Side-chain substitutions in a minibinder against a helix-turn-helix domain protein

The target is a helix-turn-helix domain protein, represented by this sequence: MRSDAFIHDLIDWIDNNIEGRLDLDTVSERAGYSKWHLQRMFKEHTGYPLGEYIRSQKLKKSADRLTTSNEPILNVAISLGFDSQQSFNRSFKRQFGKAPGAWRRSVVQQHSKSLQS

The starting binder has this sequence: MSKEEILKLLDEILELIRSPQIRGPGKLQVLDAILIRLHKINEGVKKDFPEKIEEVVKKILEIFEVIDKMEQGEEGIPELEDKVKELKKILQ

Structure prediction before any mutation:
Amino acid sequence: MRSDAFIHDLIDWIDNNIEGRLDLDTVSERAGYSKWHLQRMFKEHTGYPLGEYIRSQKLKKSADRLTTSNEPILNVAISLGFDSQQSFNRSFKRQFGKAPGAWRRSVVQQHSKSLQS
Amino acid sequence: MSKEEILKLLDEILELIRSPQIRGPGKLQVLDAILIRLHKINEGVKKDFPEKIEEVVKKILEIFEVIDKMEQGEEGIPELEDKVKELKKILQ
């Protein structure tokens, strides 16, 4: 019960702090546990790897930024800790089914359908 | 956005198409730079030239089809340039 409450609080904190350079080191320092212990606790309580959770939340944040701003895709990728646009594109496509460029283009396509109605 | 500003963005797009980077390792960054400018043009036309927006959106969607093919590895540079020139004519 106490571990469940801790993990729920950690999830809320991650979700509210995903902007910037949030990584496993930062999360572990905040939580007060070693990386190994924290990853085990998170997996045991959620069934999901902590590192994968952080990456997924970064990708969700990036998807929003790509449709609400004119930030270059490379800059979005670097600000969230990806090493290259190629690496970002692969991770993004795996999660959302399309590359970041196509994701950004879909905003104009959706507006076109609205104009036709 | 003024007509002059829109036409400047279109000229910048043509310069990006003609740059050697569109054929090299920077291809994705060049295509994204084109996309950003097309988005700015769309928003400017929607706001300040609404009588042209249907024609402009139709042409932009054609350009997006070419960009999508190019991202998948197909050739498309001459077609991309031609469609951007057509968009420029609409907005003169």
């Amino acid at each position: 019960m106490r571990s469940d409450a801790f993990i729920h609080d950690l999830i809320d904190w991650i979700d509210n702090n995903i902007e910037g350079r949030l990584d496993l080191d930062t999360v572990s320092e905040r939580a007060g546990y070693s990386k190994w212990h924290l990853q085990r606790m998170f997996k045991e309580h959620t069934g999901y790897p902590l590192g994968e959770y952080i990456r997924s939340q970064k990708l969700k944040k990036s998807a929003d930024r790509l449709t609400t701003s004119n930030e270059p895709i490379l800059n979005v990728a670097i600000s969230l800790g990806f090493d290259s646009q190629q690496s970002f594109n692969r991770s993004f496509k795996r999660q959302f089914g399309k590359a970041p460029g196509a994701w950004r283009r879909s905003v104009v396509q959706q507006h076109s359908k609205s104009l036709q109605s | 956005m003024s007509k002059e500003e829109i036409l400047k963005l279109l000229d910048e797009i043509l310069e990006l198409i003609r740059s050697p980077q569109i054929r090299g390792p920077g291809k994705l960054q060049v295509l994204d730079a084109i996309l950003i400018r097309l988005h700015k043009i769309n928003e400017g036309v929607k706001k300040d030239f609404p009588e042209k927006i249907e024609e402009v959106v139709k042409k932009i969607l054609e350009i997006f089809e070419v960009i999508d093919k190019m991202e998948q590895g197909e050739e498309g540079i001459p077609e991309l340039e031609d469609k951007v020139k057509e968009l420029k004519k609409i907005l003169q």

All structures and binding outcomes here are computed predictions, with no measurements behind them.

The V57Y variant is predicted to interact more weakly than the starting binder, which serves as the reference until a variant surpasses it. Val57, in binder helix 3, rests against target Ser112, whereas the tyrosine variant has no reliable bound structure. The large ring may not fit the space that valine occupies.

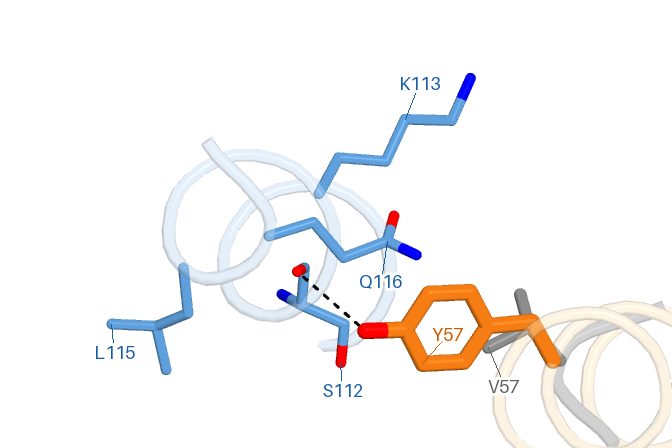
V57Y near target Ser112, Leu115 and Gln116, with the old side chain gray, the new one orange and target residues blue. Dashes in these pictures mark polar contacts in a single prediction; the text follows the consensus of the predictions, so the two can differ.

Modeling suggests that D32A costs the binder affinity. Asp32, in helix 2, lies against target Ile73, hydrogen-bonds to its backbone and forms a salt bridge with target Arg104. Alanine can supply neither polar interaction, which probably explains why the binder's placement becomes uncertain.

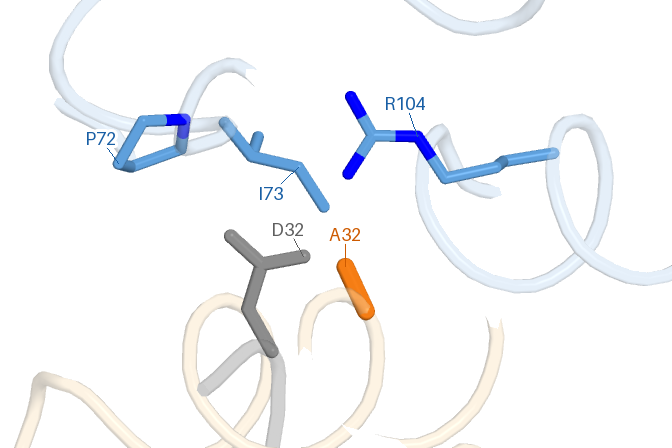
D32A beside target Pro72, Ile73 and Arg104.

The predicted consequence of I36Y is a loss of binding. Ile36, in helix 2, meets Asn70 and Pro72 of a target loop. No convincing complex emerges with tyrosine, perhaps because it is too long to nestle against that loop.

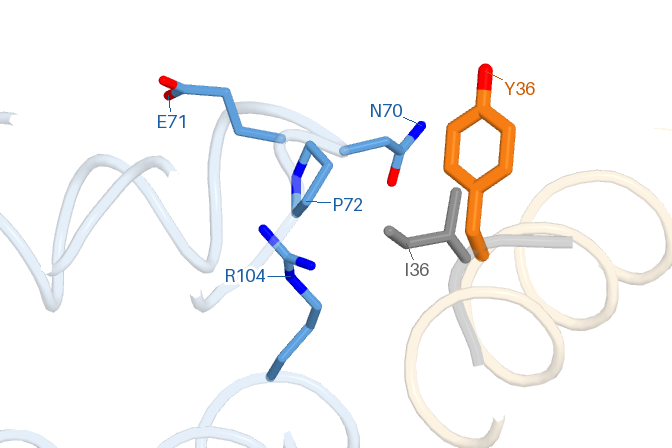
I36Y with target Asn70, Pro72 and Arg104.

For the K40Y variant, binding is expected to deteriorate. Lys40, in helix 2, only grazes target Asn70, yet tyrosine leaves the binding arrangement unresolved. So faint an original contact does not explain the loss.

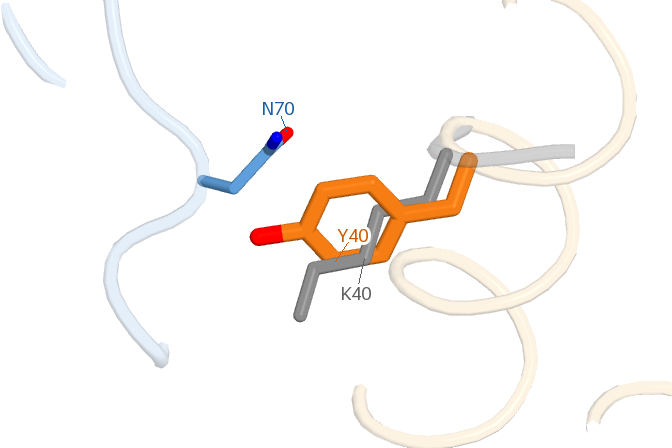
K40Y next to target Asn70.

In terms of predicted binding, F64Q is a step backward. Phe64, in helix 3, lies against target Arg105 and Val108, and the glutamine variant cannot be placed with confidence. A polar amide is probably a poor substitute for a ring that can cover valine and the hydrocarbon portion of arginine.

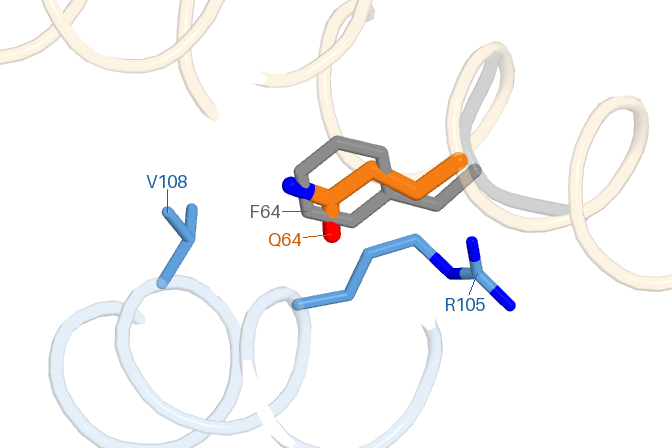
F64Q superimposed on the reference pose, with target Arg105 and Val108.

The modeled interaction of the E71K variant loses strength against the reference. Binder Glu71, in helix 3, forms a salt bridge with target Arg105, while the lysine variant finds no dependable pose. Reversing the charge likely turns attraction into repulsion.

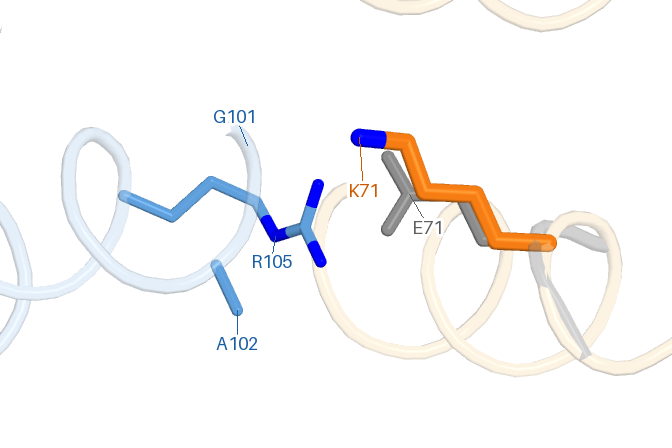
E71K overlaid on the reference pose, near target Gly101, Ala102 and Arg105.

Modeling suggests that with D68E the binder gains affinity. Asp68, in helix 3, forms a salt bridge with target Arg105, but the longer glutamate scarcely meets that residue. The negative charge is preserved, though the contacts do not account for the gain. This variant becomes the reference.

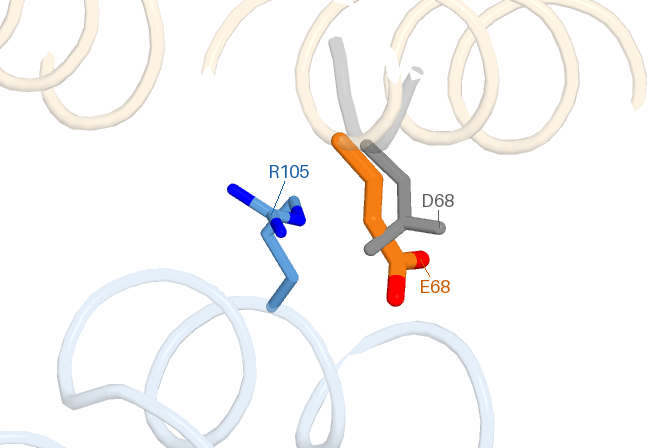
D68E beside target Arg105.

For K40G, the computed result is weaker binding. The marginal contact of Lys40 with target Asn70 gives way to no consistent contact, and binder His39 no longer rests against target Arg104. Glycine favors flexibility and may loosen this part of helix 2.

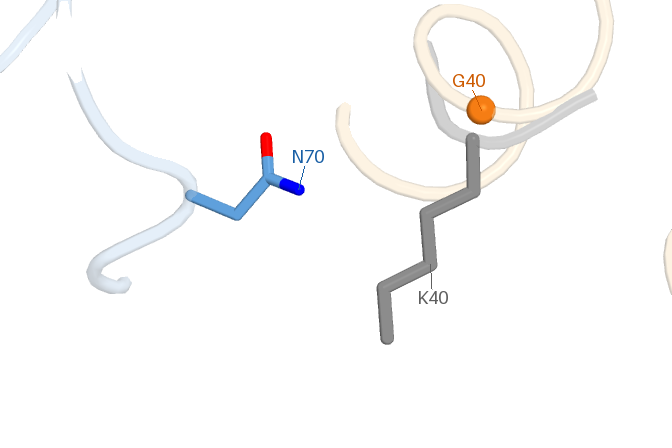
K40G near target Asn70.

Binding of the Q29M variant is predicted to deteriorate sharply. Gln29, in helix 2, touches target Leu74 and hydrogen-bonds to target Gln85. With methionine, the complex is poorly defined. The two side chains are similar in size, so the missing amide is the likely cause.

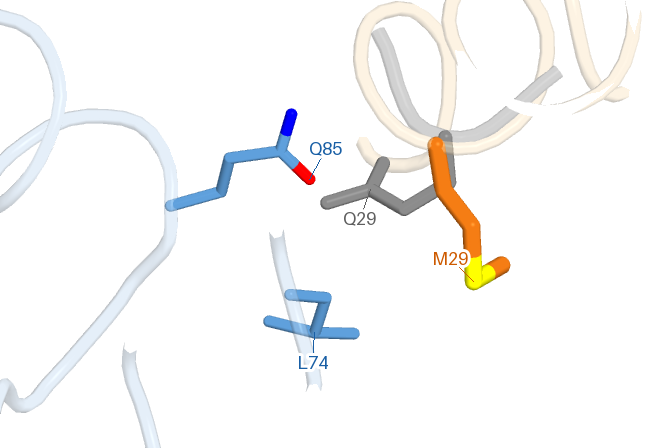
Q29M with target Leu74 and Gln85.

In modeled binding, E71L is a large step backward. Leucine cannot keep the salt bridge from binder Glu71 to target Arg105, and no trustworthy pose results. Since both a neutral and a positive replacement fare poorly, the negative charge itself appears to matter.

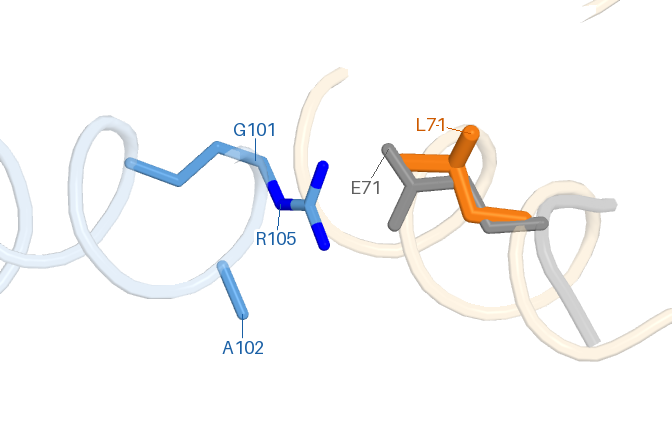
E71L placed on the reference pose, with target Gly101, Ala102 and Arg105.

The predicted interaction of the H39I variant gains greatly in strength. His39, in helix 2, contacts target Arg104 and Val108. Isoleucine keeps the Arg104 contact, and binder Leu35 now reaches target Gly101. A compact nonpolar side chain may fit better along the hydrocarbon stem of the arginine and help the helix settle. H39I joins D68E in the reference.

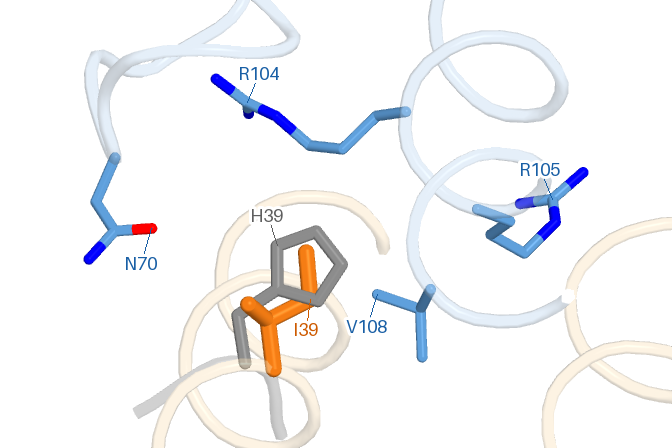
H39I among target Asn70, Arg104, Arg105 and Val108.

Modeling suggests that D32E causes a large loss of affinity. Asp32 engages both the backbone of target Ile73 and the charge of target Arg104, but the glutamate variant has no well-determined position on the target. Because the charge is unchanged, the extra methylene probably upsets a precise geometry.

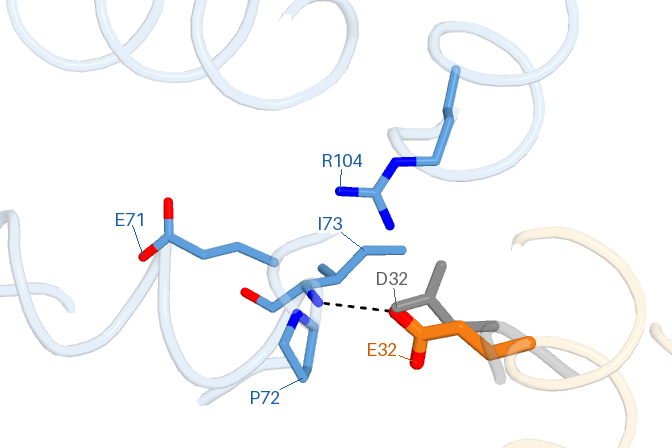
D32E alongside target Pro72, Ile73 and Arg104.

K40T makes little predicted difference to complex formation. Threonine, like lysine, only brushes target Asn70. Binder Ile36 gains contact with target Arg104 and binder Ile53 with target Leu115, while binder Leu28 parts from target Gln86. These shifts may offset one another, and the reference keeps Lys40.

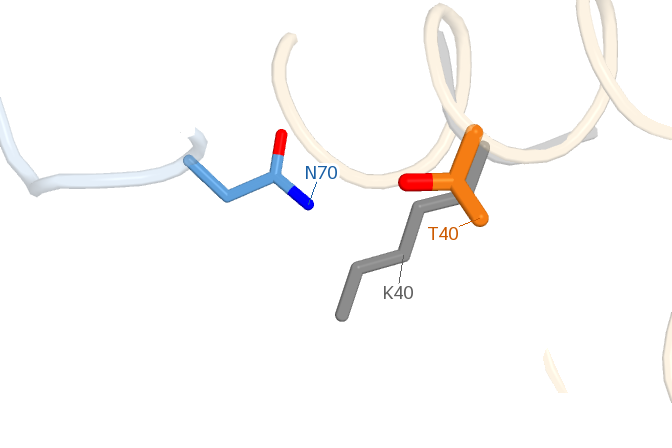
K40T beside target Asn70.

For the K40R variant, binding is expected to persist essentially unchanged. Arginine lies more fully against target Asn70 than lysine does, but binder Leu28 again loses target Gln86. The closer contact seems to bring no net benefit, and the substitution is not carried forward.

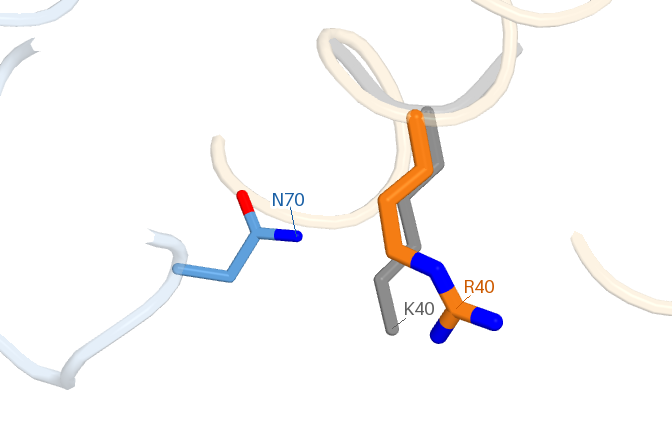
K40R with target Asn70.

In terms of predicted binding, I39W is a major setback. Tryptophan gives up the contact of Ile39 with target Arg104 and instead touches target Ser69, Asn70 and Val107, while binder Leu35 loses target Gly101. The bulky ring may be unable to sit where isoleucine does, and its new contacts apparently do not compensate.

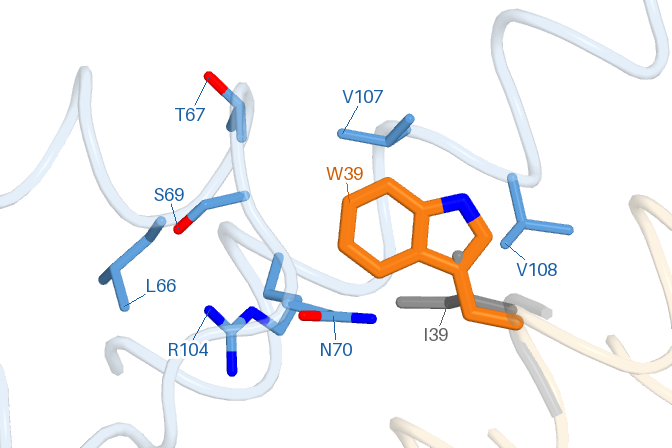
I39W among target Ser69, Asn70, Arg104 and Val107.

The computed interaction of the V57N variant keeps roughly the strength of the reference. Asparagine retains valine's contact with target Ser112 and adds a hydrogen bond to it, while the contact between binder Leu28 and target Gln86 disappears. Together with V57Y, this suggests that size matters more than polarity here. Val57 stays.

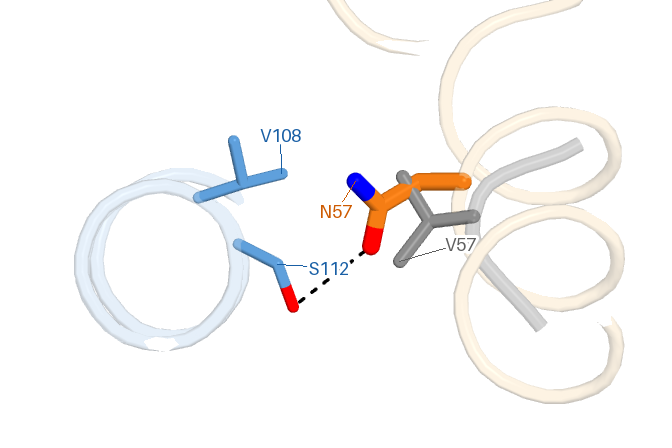
V57N near target Val108 and Ser112.

Modeling suggests that L35T raises affinity. Leu35, in helix 2, contacts target Gly101, Arg104 and Arg105. Threonine keeps the arginines and gives up Gly101, while binder Ile36 gains contact with target Arg104. The smaller side chain may let its neighbor approach more closely, and the Gly101 contact appears dispensable. L35T is carried forward.

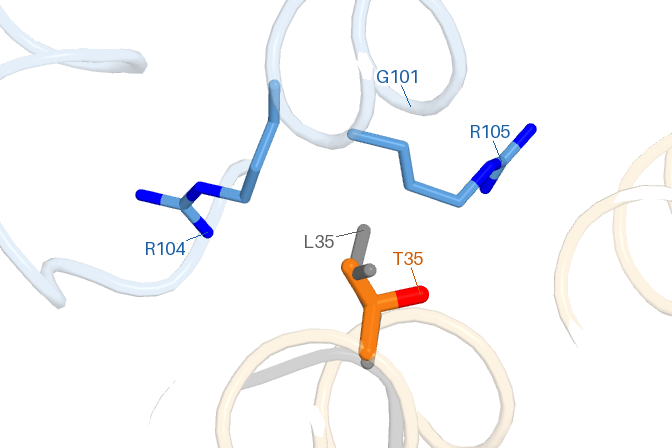
L35T with target Gly101, Arg104 and Arg105.

The best design overall combines L35T, H39I and D68E. It is predicted to bind far better than the starting binder, and its interface is modeled with confidence.

Its sequence is: MSKEEILKLLDEILELIRSPQIRGPGKLQVLDAITIRLIKINEGVKKDFPEKIEEVVKKILEIFEVIEKMEQGEEGIPELEDKVKELKKILQ

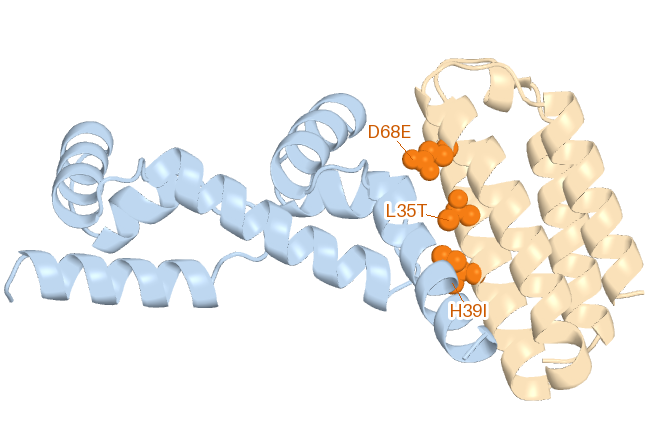
The final complex, with the target pale blue, the binder pale orange and the side chains changed by L35T, H39I and D68E as orange spheres.

Against this target, the predictions favor a binder with closely matched polar anchors. These are a short acid at position 32 for target Arg104 and the Ile73 backbone, glutamine at 29 for target Gln85, and glutamate at 71 for target Arg105. Glutamate is also preferred to aspartate at binder position 68, for reasons the contacts leave open.

Around these anchors, the predictions favor compact side chains on helix 2, where Thr35, Ile36 and Ile39 gather against target Arg104. On helix 3 they favor the nonpolar ring of Phe64 over target Arg105 and Val108. Binder Leu61 and Ile53 extend the packing along the target helix, although no variant tests them. Binder position 57 accepts valine or asparagine, and position 40 accepts lysine, arginine or threonine.

The changes to avoid in the binder, according to the predictions, are large aromatic residues at 36, 39, 40 or 57, glycine at 40, loss of the amide at 29 or the ring at 64, and removal of the acid at 32 or 71. At position 32, even the longer acid glutamate is strongly disfavored.